# Designing a minibinder against dephospho-CoA kinase

The target is dephospho-CoA kinase from unclassified Flavobacteriales.

Target sequence: MIKVGITGGIGVGKTHICNILKKMGYSIFSSDQVSKKIVSENTFVRDQIRKFFGEDIIENEKISREKLAIQVFSNKEKLKKLNEIVHPFVKKEFDNWMSNRYDEKVVFKEAAILFEANSHKNLDYVVCVTAKLQDRINRVMQRDKVDSDSVEKRISMQMSQIEKEKLSDFVIFNSKDDLVLPQIIKALKKIFDLQ

Starting binder sequence: MKEVKKAFEELEEVAKKAGLGAYLMMLLKKNGYRLTVFLESLKTKKVSSFIVGEKNPLVSDEENERRAVEGIRKVTKEVEKLLQ

Predicted structure:
Amino acid sequence: MIKVGITGGIGVGKTHICNILKKMGYSIFSSDQVSKKIVSENTFVRDQIRKFFGEDIIENEKISREKLAIQVFSNKEKLKKLNEIVHPFVKKEFDNWMSNRYDEKVVFKEAAILFEANSHKNLDYVVCVTAKLQDRINRVMQRDKVDSDSVEKRISMQMSQIEKEKLSDFVIFNSKDDLVLPQIIKALKKIFDLQ
Amino acid sequence: MKEVKKAFEELEEVAKKAGLGAYLMMLLKKNGYRLTVFLESLKTKKVSSFIVGEKNPLVSDEENERRAVEGIRKVTKEVEKLLQ
Repeated sequence: MIKVGITGGIGVGKTHICNILKKMGYSIFSSDQVSKKIVSENTFVRDQIRKFFGEDIIENEKISREKLAIQVFSNKEKLKKLNEIVHPFVKKEFDNWMSNRYDEKVVFKEAAILFEANSHKNLDYVVCVTAKLQDRINRVMQRDKVDSDSVEKRISMQMSQIEKEKLSDFVIFNSKDDLVLPQIIKALKKIFDLQ
Repeated sequence: MKEVKKAFEELEEVAKKAGLGAYLMMLLKKNGYRLTVFLESLKTKKVSSFIVGEKNPLVSDEENERRAVEGIRKVTKEVEKLLQ
């Protein structure tokens, strides 16, 4: 089984690439969605988050994702701590998810914070999705209905796209004028040829 | 699959005129394969997929090829509507 990571910063269109891979018949593990489920449902994780981030993020005995996001997007050390609390449980879910797919030749793990969470070490290849800065900003502004200064701050809190590209085996360019299908096909061909 | 390749090359030409990238992929399955056409719009970035054929082990290879050619031709007709 070949394990391939799909990563990229806010606004690069990682979901678009993943949706195409699903149309091709591949299985995708969404680390971002699994993380959200763990934060909302895992009592141990919730207690650890409450301990480090305080009661202010608790609404109706549940973690407010909005309030938690505000704290971590403005503070790199808080984001790092949140990842340290959640990552072991995401890893366990990924391992279990893979064990149900032992007969598949390739599986994909999608994660915005793949390198930041050290999740790349157990993967065979990493694909970085990137886009021009202005395209990323425009996409997030439209999606989240926020101003550009807010988006630029979020981008600054992530590992730079240049660093992600440098650490990755393949780069897919998903700016406004880019065709992504030829790039995906080329990357998949190289991955299968290397095996 | 000589006839499948020929039918796809015709689709590629029509798709190019419509501002679309066209790609034919064989997706390997446990007991055969599935042929899928992907169309990518340069303008909208939308990707569409169309299953055009598959290996049915209960019919001849020639019949599987004929079905795939027919599937590709149907996609070509849909793309031609965009040029009208």

All structures and binding outcomes here are computer predictions, and none comes from measurement.

## Design 1

Is the F38L/V47E variant predicted to bind more tightly than the starting binder, the first incumbent? No, far less tightly. The binder's Phe38, on strand 2, lies against the target's Lys23, Met24 and Leu181, while Val47, on strand 3, meets target Ile20 and Leu181. The variant has no reliable modelled position. Shrinking one side chain and charging the other probably spoils the fit to this largely hydrophobic patch.

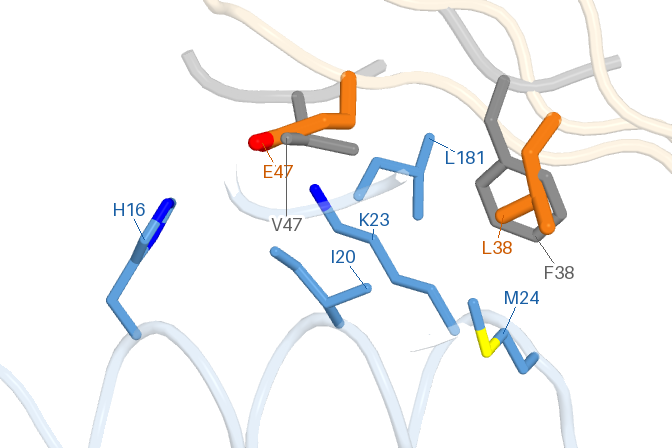
V47E and F38L near target Ile20, Lys23, Met24 and Leu181, with old side chains gray, new ones orange and target residues blue. Only one of the repeated predictions is pictured each time, with dashes for its possible hydrogen bonds; some don't hold up in repeat predictions, and the text doesn't count them.

## Design 2

Do F38M and V47A disrupt association with the target? Yes, predicted association is disrupted. The binder's Met38 keeps the phenylalanine's partners. Ala47 gains a backbone hydrogen bond to target Lys23 but no longer reaches Ile20 or Leu181. Lost hydrophobic contact may be the cost, although neither mutation is tested alone.

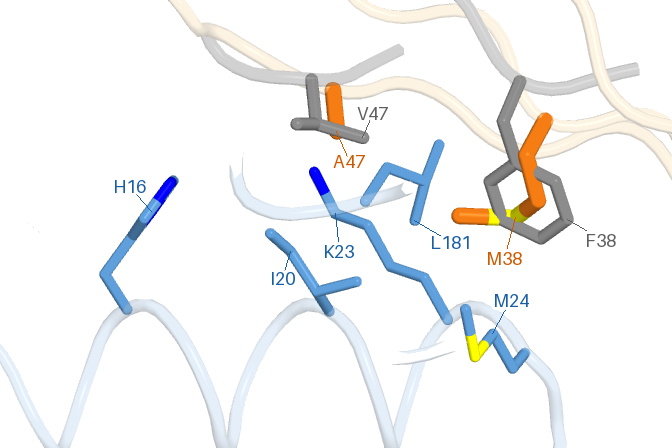
F38M and V47A beside target Ile20, Lys23, Met24 and Leu181.

## Design 3

Do Y23D and K45L leave binding unchanged? No, predicted binding drops steeply. The binder's Tyr23, on strand 1, covers target Leu181, Pro182 and Ile185. Its Lys45, on strand 3, hydrogen-bonds to target Asn174 and the backbones of Ser175 and Asp178, which a leucine side chain cannot do. The variant cannot be placed with confidence, and either mutation could be responsible.

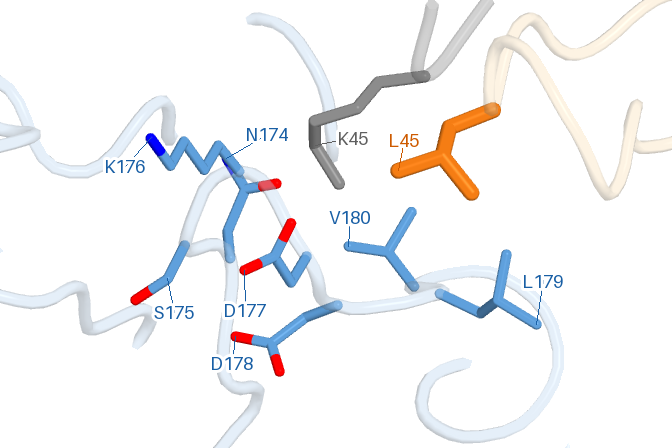
K45L beside the target stretch from Asn174 to Val180.

## Design 4

Is the E40I variant expected to bind more tightly than the incumbent? No, less tightly. The binder's Glu40, on strand 2, hydrogen-bonds to the backbone of target Val180 and Leu181. Isoleucine touches Leu179 and Leu181 but cannot make those bonds, and binder Lys45 also loses its bond to target Asn174. The carboxylate probably matters because it accepts hydrogen bonds from backbone NH groups.

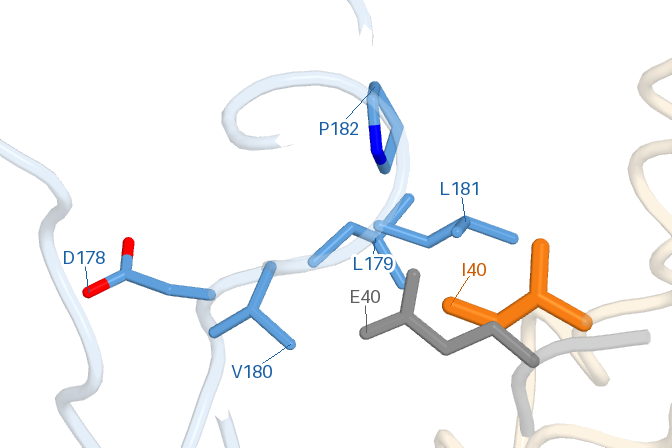
E40I near target Leu179, Val180 and Leu181.

## Design 5

Does A22V disrupt association? No, predicted association is essentially unaffected. Neither alanine nor valine at this strand 1 position keeps a contact with the target. Binder Val47 loses touch with target Leu181, at no evident cost. The starting binder remains the incumbent.

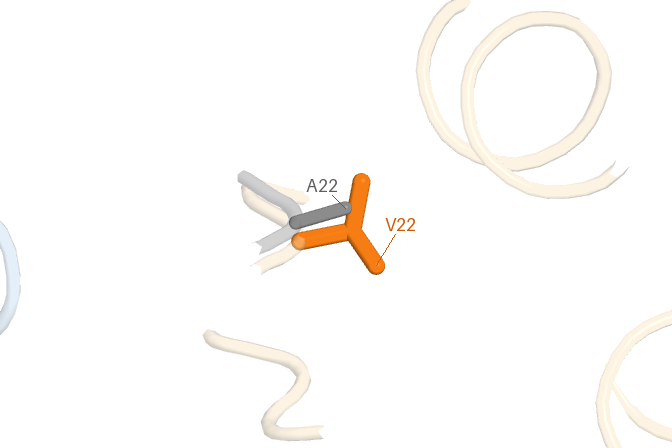
A22V, with no target residue close enough to be drawn.

## Design 6

Do M25I and L27Q leave binding unchanged? No, predicted binding goes up. On strand 1, the binder's Met25 and Leu27 both rest against target Met24. Ile25 keeps that contact and adds target Ile185, whereas Gln27 only grazes Met24 and Gly25. The added hydrophobic contact is a plausible cause, though the mutations arrive together. Both are carried forward in the new incumbent.

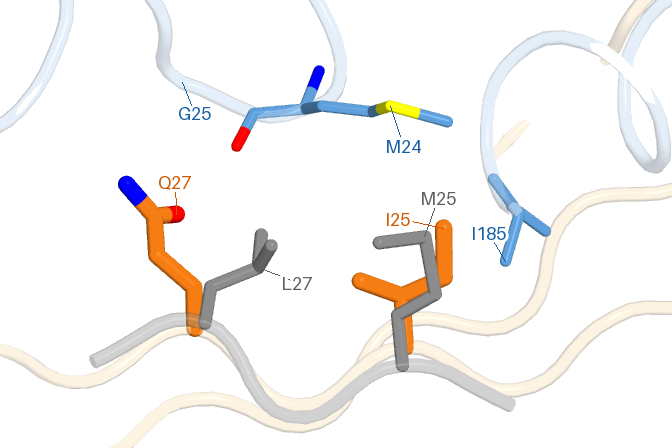
M25I and L27Q near target Met24, Gly25 and Ile185.

## Design 7

Is the E40Y variant predicted to bind more tightly than the incumbent? No, much less tightly. The binder's Glu40 bonds to the target backbone at Val180 and Leu181, and with tyrosine no dependable complex emerges. The ring removes the carboxylate and may also be too bulky for the site.

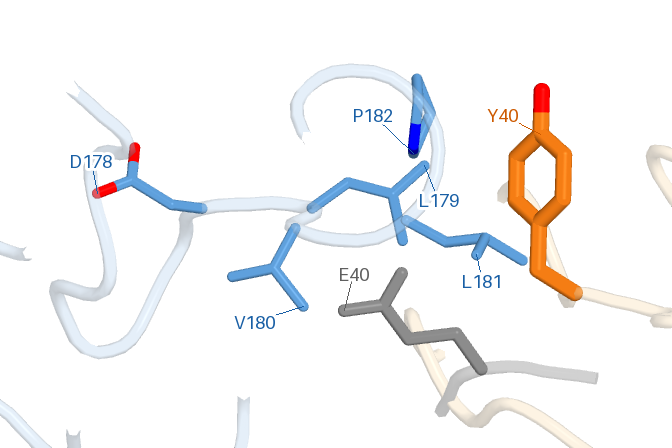
E40Y near target Leu179, Val180 and Leu181.

## Design 8

Do I25Y and E78K disrupt association? No, predicted association is promoted. The binder's Tyr25 keeps target Met24 and Ile185, extends to Leu188 and Tyr26, and hydrogen-bonds to the latter. Binder Gln27 now also lies against target Gly25 and Tyr26, bonding to the glycine's backbone. Position 78, on helix 2, has no lasting target contact with either side chain, so the tyrosine is the likelier cause, although it is not isolated. This variant becomes the incumbent, with both mutations.

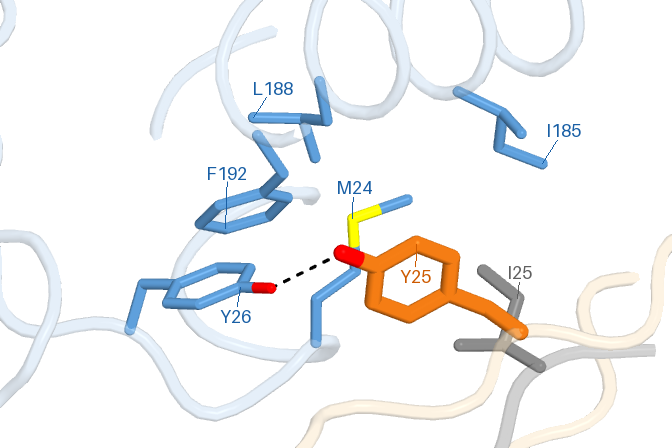
I25Y among target Met24, Tyr26, Ile185, Leu188 and Phe192.

## Design 9

Do Y25L and R34F leave binding unchanged? No, predicted binding goes down. The binder's Leu25 retains target Met24 and Ile185 but gives up Tyr26, Leu188 and the hydrogen bond, and binder Gln27 loses its contacts with target Gly25 and Tyr26. On strand 2, Arg34 skims target Lys22 to Gly25, while Phe34 makes no steady contact. Leucine's shorter reach may explain the decline, but R34F could contribute.

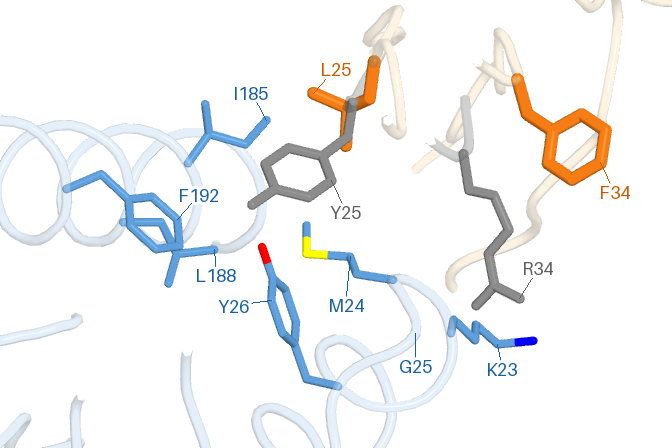
Y25L and R34F near target Met24, Tyr26, Ile185 and Leu188.

## Design 10

Is the F38V/V47Y variant expected to bind more tightly than the incumbent? No, far less tightly. The binder's Phe38 and Val47 share target Leu181, and the valine also meets His16 and Ile20. Swapping which position holds the large ring leaves the binder's placement uncertain. Val38 may leave a gap while Tyr47 crowds the target helix.

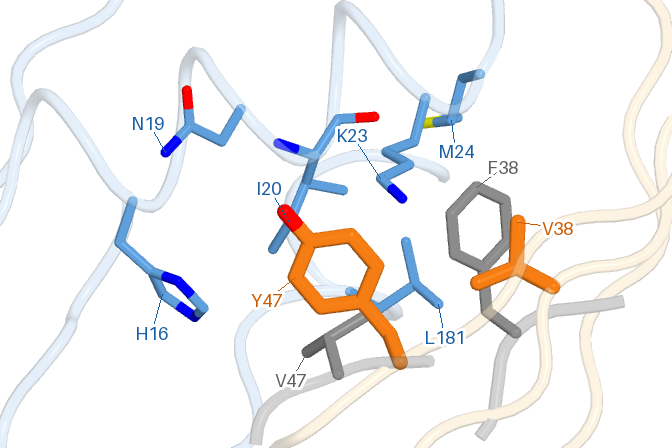
V47Y and F38V near target His16, Ile20, Met24 and Leu181.

## Design 11

Does L42K disrupt association? No, predicted association stays about the same. The binder's Leu42 sits in a loop against target Asp177, Asp178 and Leu179. Lysine keeps Asp177 and Leu179 but forms no salt bridge, so a nearby opposite charge is evidently not enough for a gain. The incumbent keeps leucine.

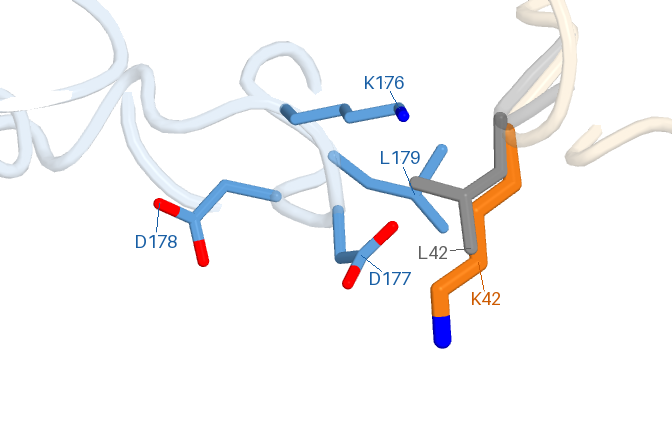
L42K beside target Asp177, Asp178 and Leu179.

## Design 12

Do E40D and S49D leave binding unchanged? No, predicted binding falls sharply. The binder's Asp40 touches only target Leu179 and loses the backbone bonds to Val180 and Leu181. On strand 3, Ser49 already contacts target Lys23, and Asp49 adds a salt bridge that does not rescue the design. Aspartate, one carbon shorter than glutamate, probably cannot reach far enough at position 40, although S49D may share the blame.

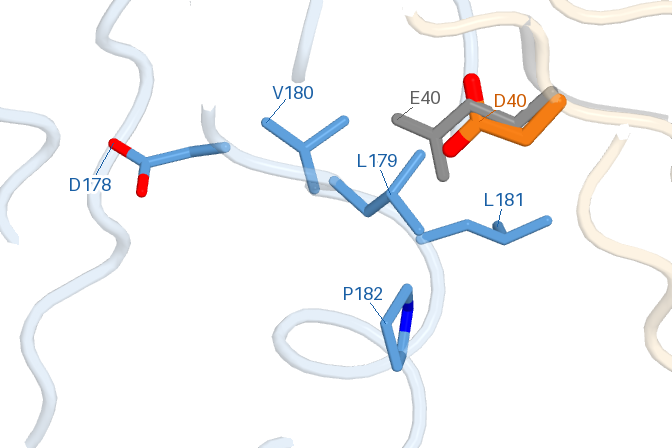
E40D near target Leu179, Val180 and Leu181.

## Design 13

Is the E40Y/K45A variant predicted to bind more tightly than the incumbent? No, much less tightly. Both binder side chains that hydrogen-bond to the target between Asn174 and Leu181 are gone, and no trustworthy arrangement is found. E40Y alone is already very damaging in design 7, so this says little about Ala45.

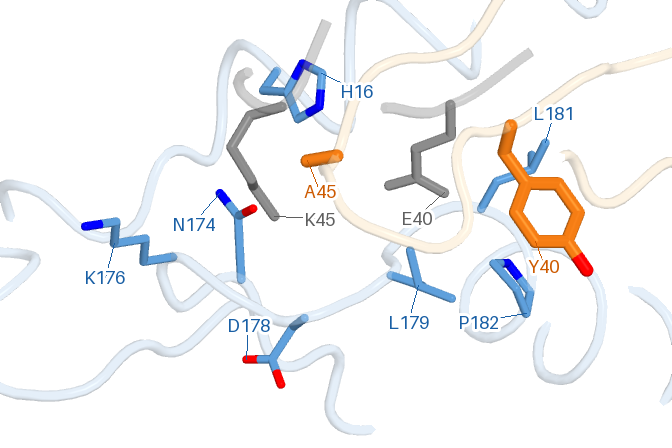
E40Y and K45A near target Asn174, Asp178, Leu179 and Leu181.

## Design 14

Does Q27L disrupt association? No, predicted association is promoted. Leucine gives up the binder's hydrogen bond to the backbone of target Gly25 but still nestles against Gly25 and Tyr26. Nonpolar contact seems worth more here than that bond, perhaps because water competes for it. The new incumbent thus regains the original Leu27, now alongside Tyr25.

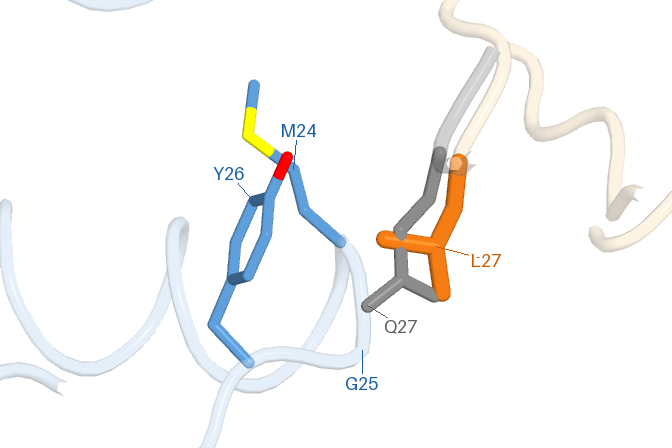
Q27L beside target Met24, Gly25 and Tyr26.

## Design 15

Do Y25D and L42Q leave binding unchanged? No, predicted binding goes far down. The binder's Asp25 merely brushes target Met24, abandoning Tyr26, Ile185 and Leu188, and binder Leu27 also loses target Tyr26. Gln42 keeps target Leu179 but not Asp177. Since position 42 tolerates lysine, the likelier cause is the short, charged aspartate facing a hydrophobic surface.

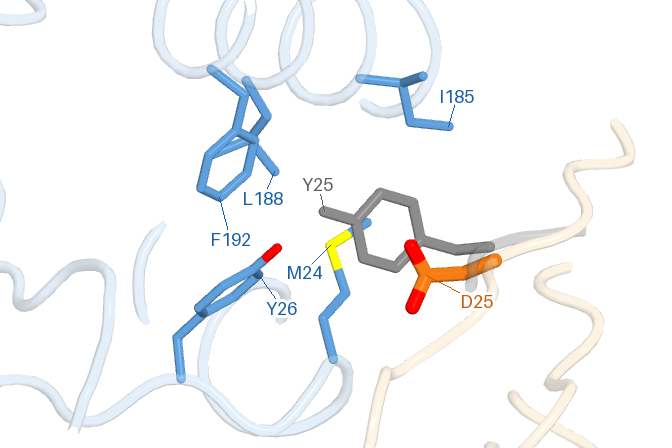
Y25D near target Met24, Tyr26, Ile185 and Leu188.

## Design 16

Is the L27A variant expected to bind more tightly than the incumbent? No, less tightly. The binder's Leu27 fits against target Gly25 and Tyr26, whereas alanine makes only glancing contact with Met24 and Tyr26. Binder Arg34 also loses a hydrogen bond to the backbone of target Met24. Position 27 appears to need size as well as nonpolar character.

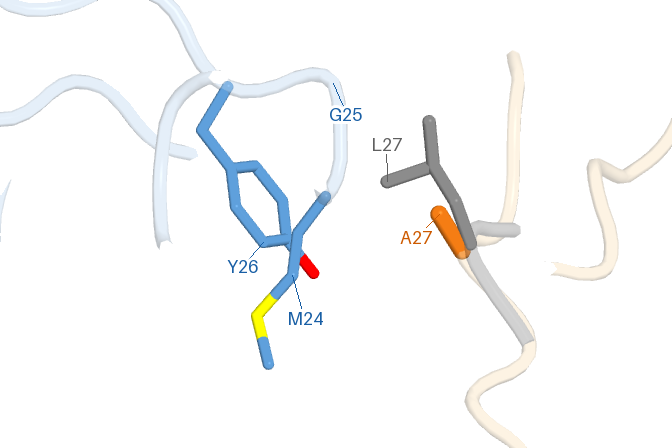
L27A beside target Met24, Gly25 and Tyr26.

## Design 17

Do F38D and V47M disrupt association? Yes, predicted association is severely disrupted. The binder's Phe38 and Val47 cover target Ile20, Met24 and Leu181 between them, and the variant has no convincing placement. Aspartate would put a charge against that nonpolar patch, and methionine may be too long for the valine's space. Their effects cannot be separated.

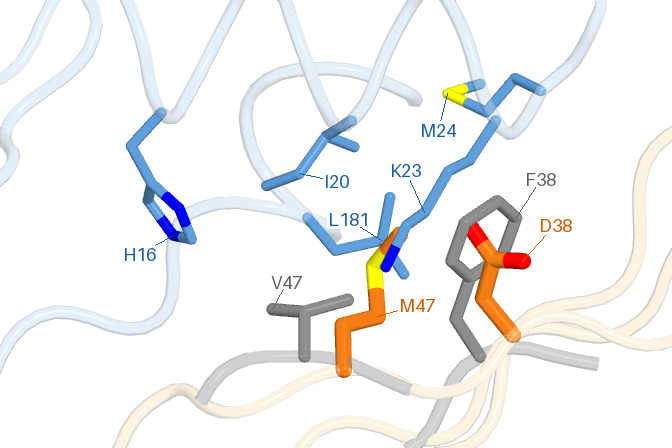
V47M and F38D near target Ile20, Lys23, Met24 and Leu181.

## Design 18

Does Y23D leave binding unchanged? Yes, predicted binding is about the same, and the incumbent stays. The binder's Asp23 touches target Leu181, Pro182 and Ile185, as the tyrosine does, though binder Glu40 loses some contact with Leu181. The contacts do not explain why a charge is tolerated here. The result points toward K45L as the problem in design 3, but that design also lacks Tyr25.

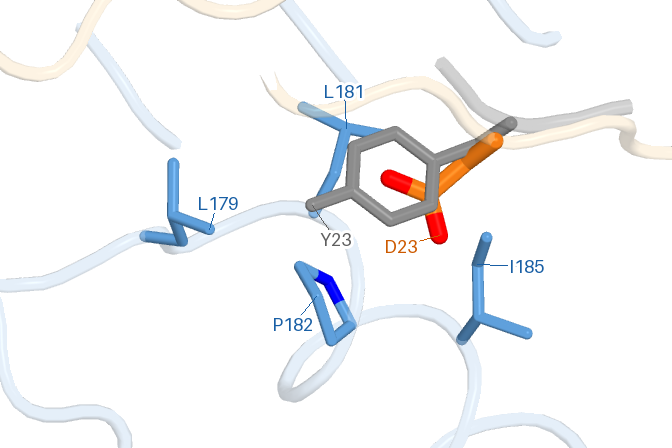
Y23D near target Leu181, Pro182 and Ile185.

## What this target wants from a binder

The best overall is design 14. It differs from the start only by M25Y and E78K, yet is predicted to bind far better, with a confidently modelled interface.

Final binder sequence: MKEVKKAFEELEEVAKKAGLGAYLYMLLKKNGYRLTVFLESLKTKKVSSFIVGEKNPLVSDEENERRAVEGIRKVTKKVEKLLQ

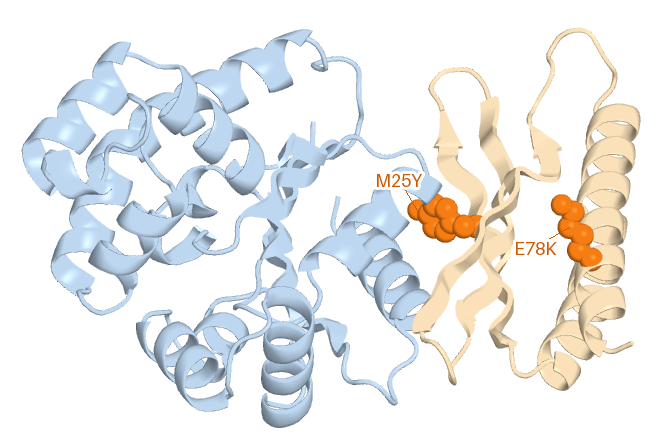
The final complex, with the target pale blue, the binder pale orange and side chains that differ from the start as orange spheres.

The predictions favor a binder sheet that combines hydrophobic contact with well-placed hydrogen bonds. Binder position 25 does best with tyrosine, which spans target Met24, Tyr26, Ile185 and Leu188. Position 27 prefers leucine to glutamine or alanine against target Gly25 and Tyr26. Binder Phe38 and Val47 suit the patch around target Ile20, Met24 and Leu181: every replacement pair fares worse, though neither is changed alone.

On the polar side, the predictions favor glutamate at binder position 40, with the length and chemistry to bond to the backbone of target Val180 and Leu181. Binder Lys45, which bonds to the target loop from Asn174 to Asp178, also looks worth keeping, on less direct evidence.

Binder positions 22, 23 and 42 each tolerate a substitution without gain. The changes to avoid, by these predictions, are replacing Glu40, shrinking position 25 or 27, and putting acidic side chains at 25, 38 or 47.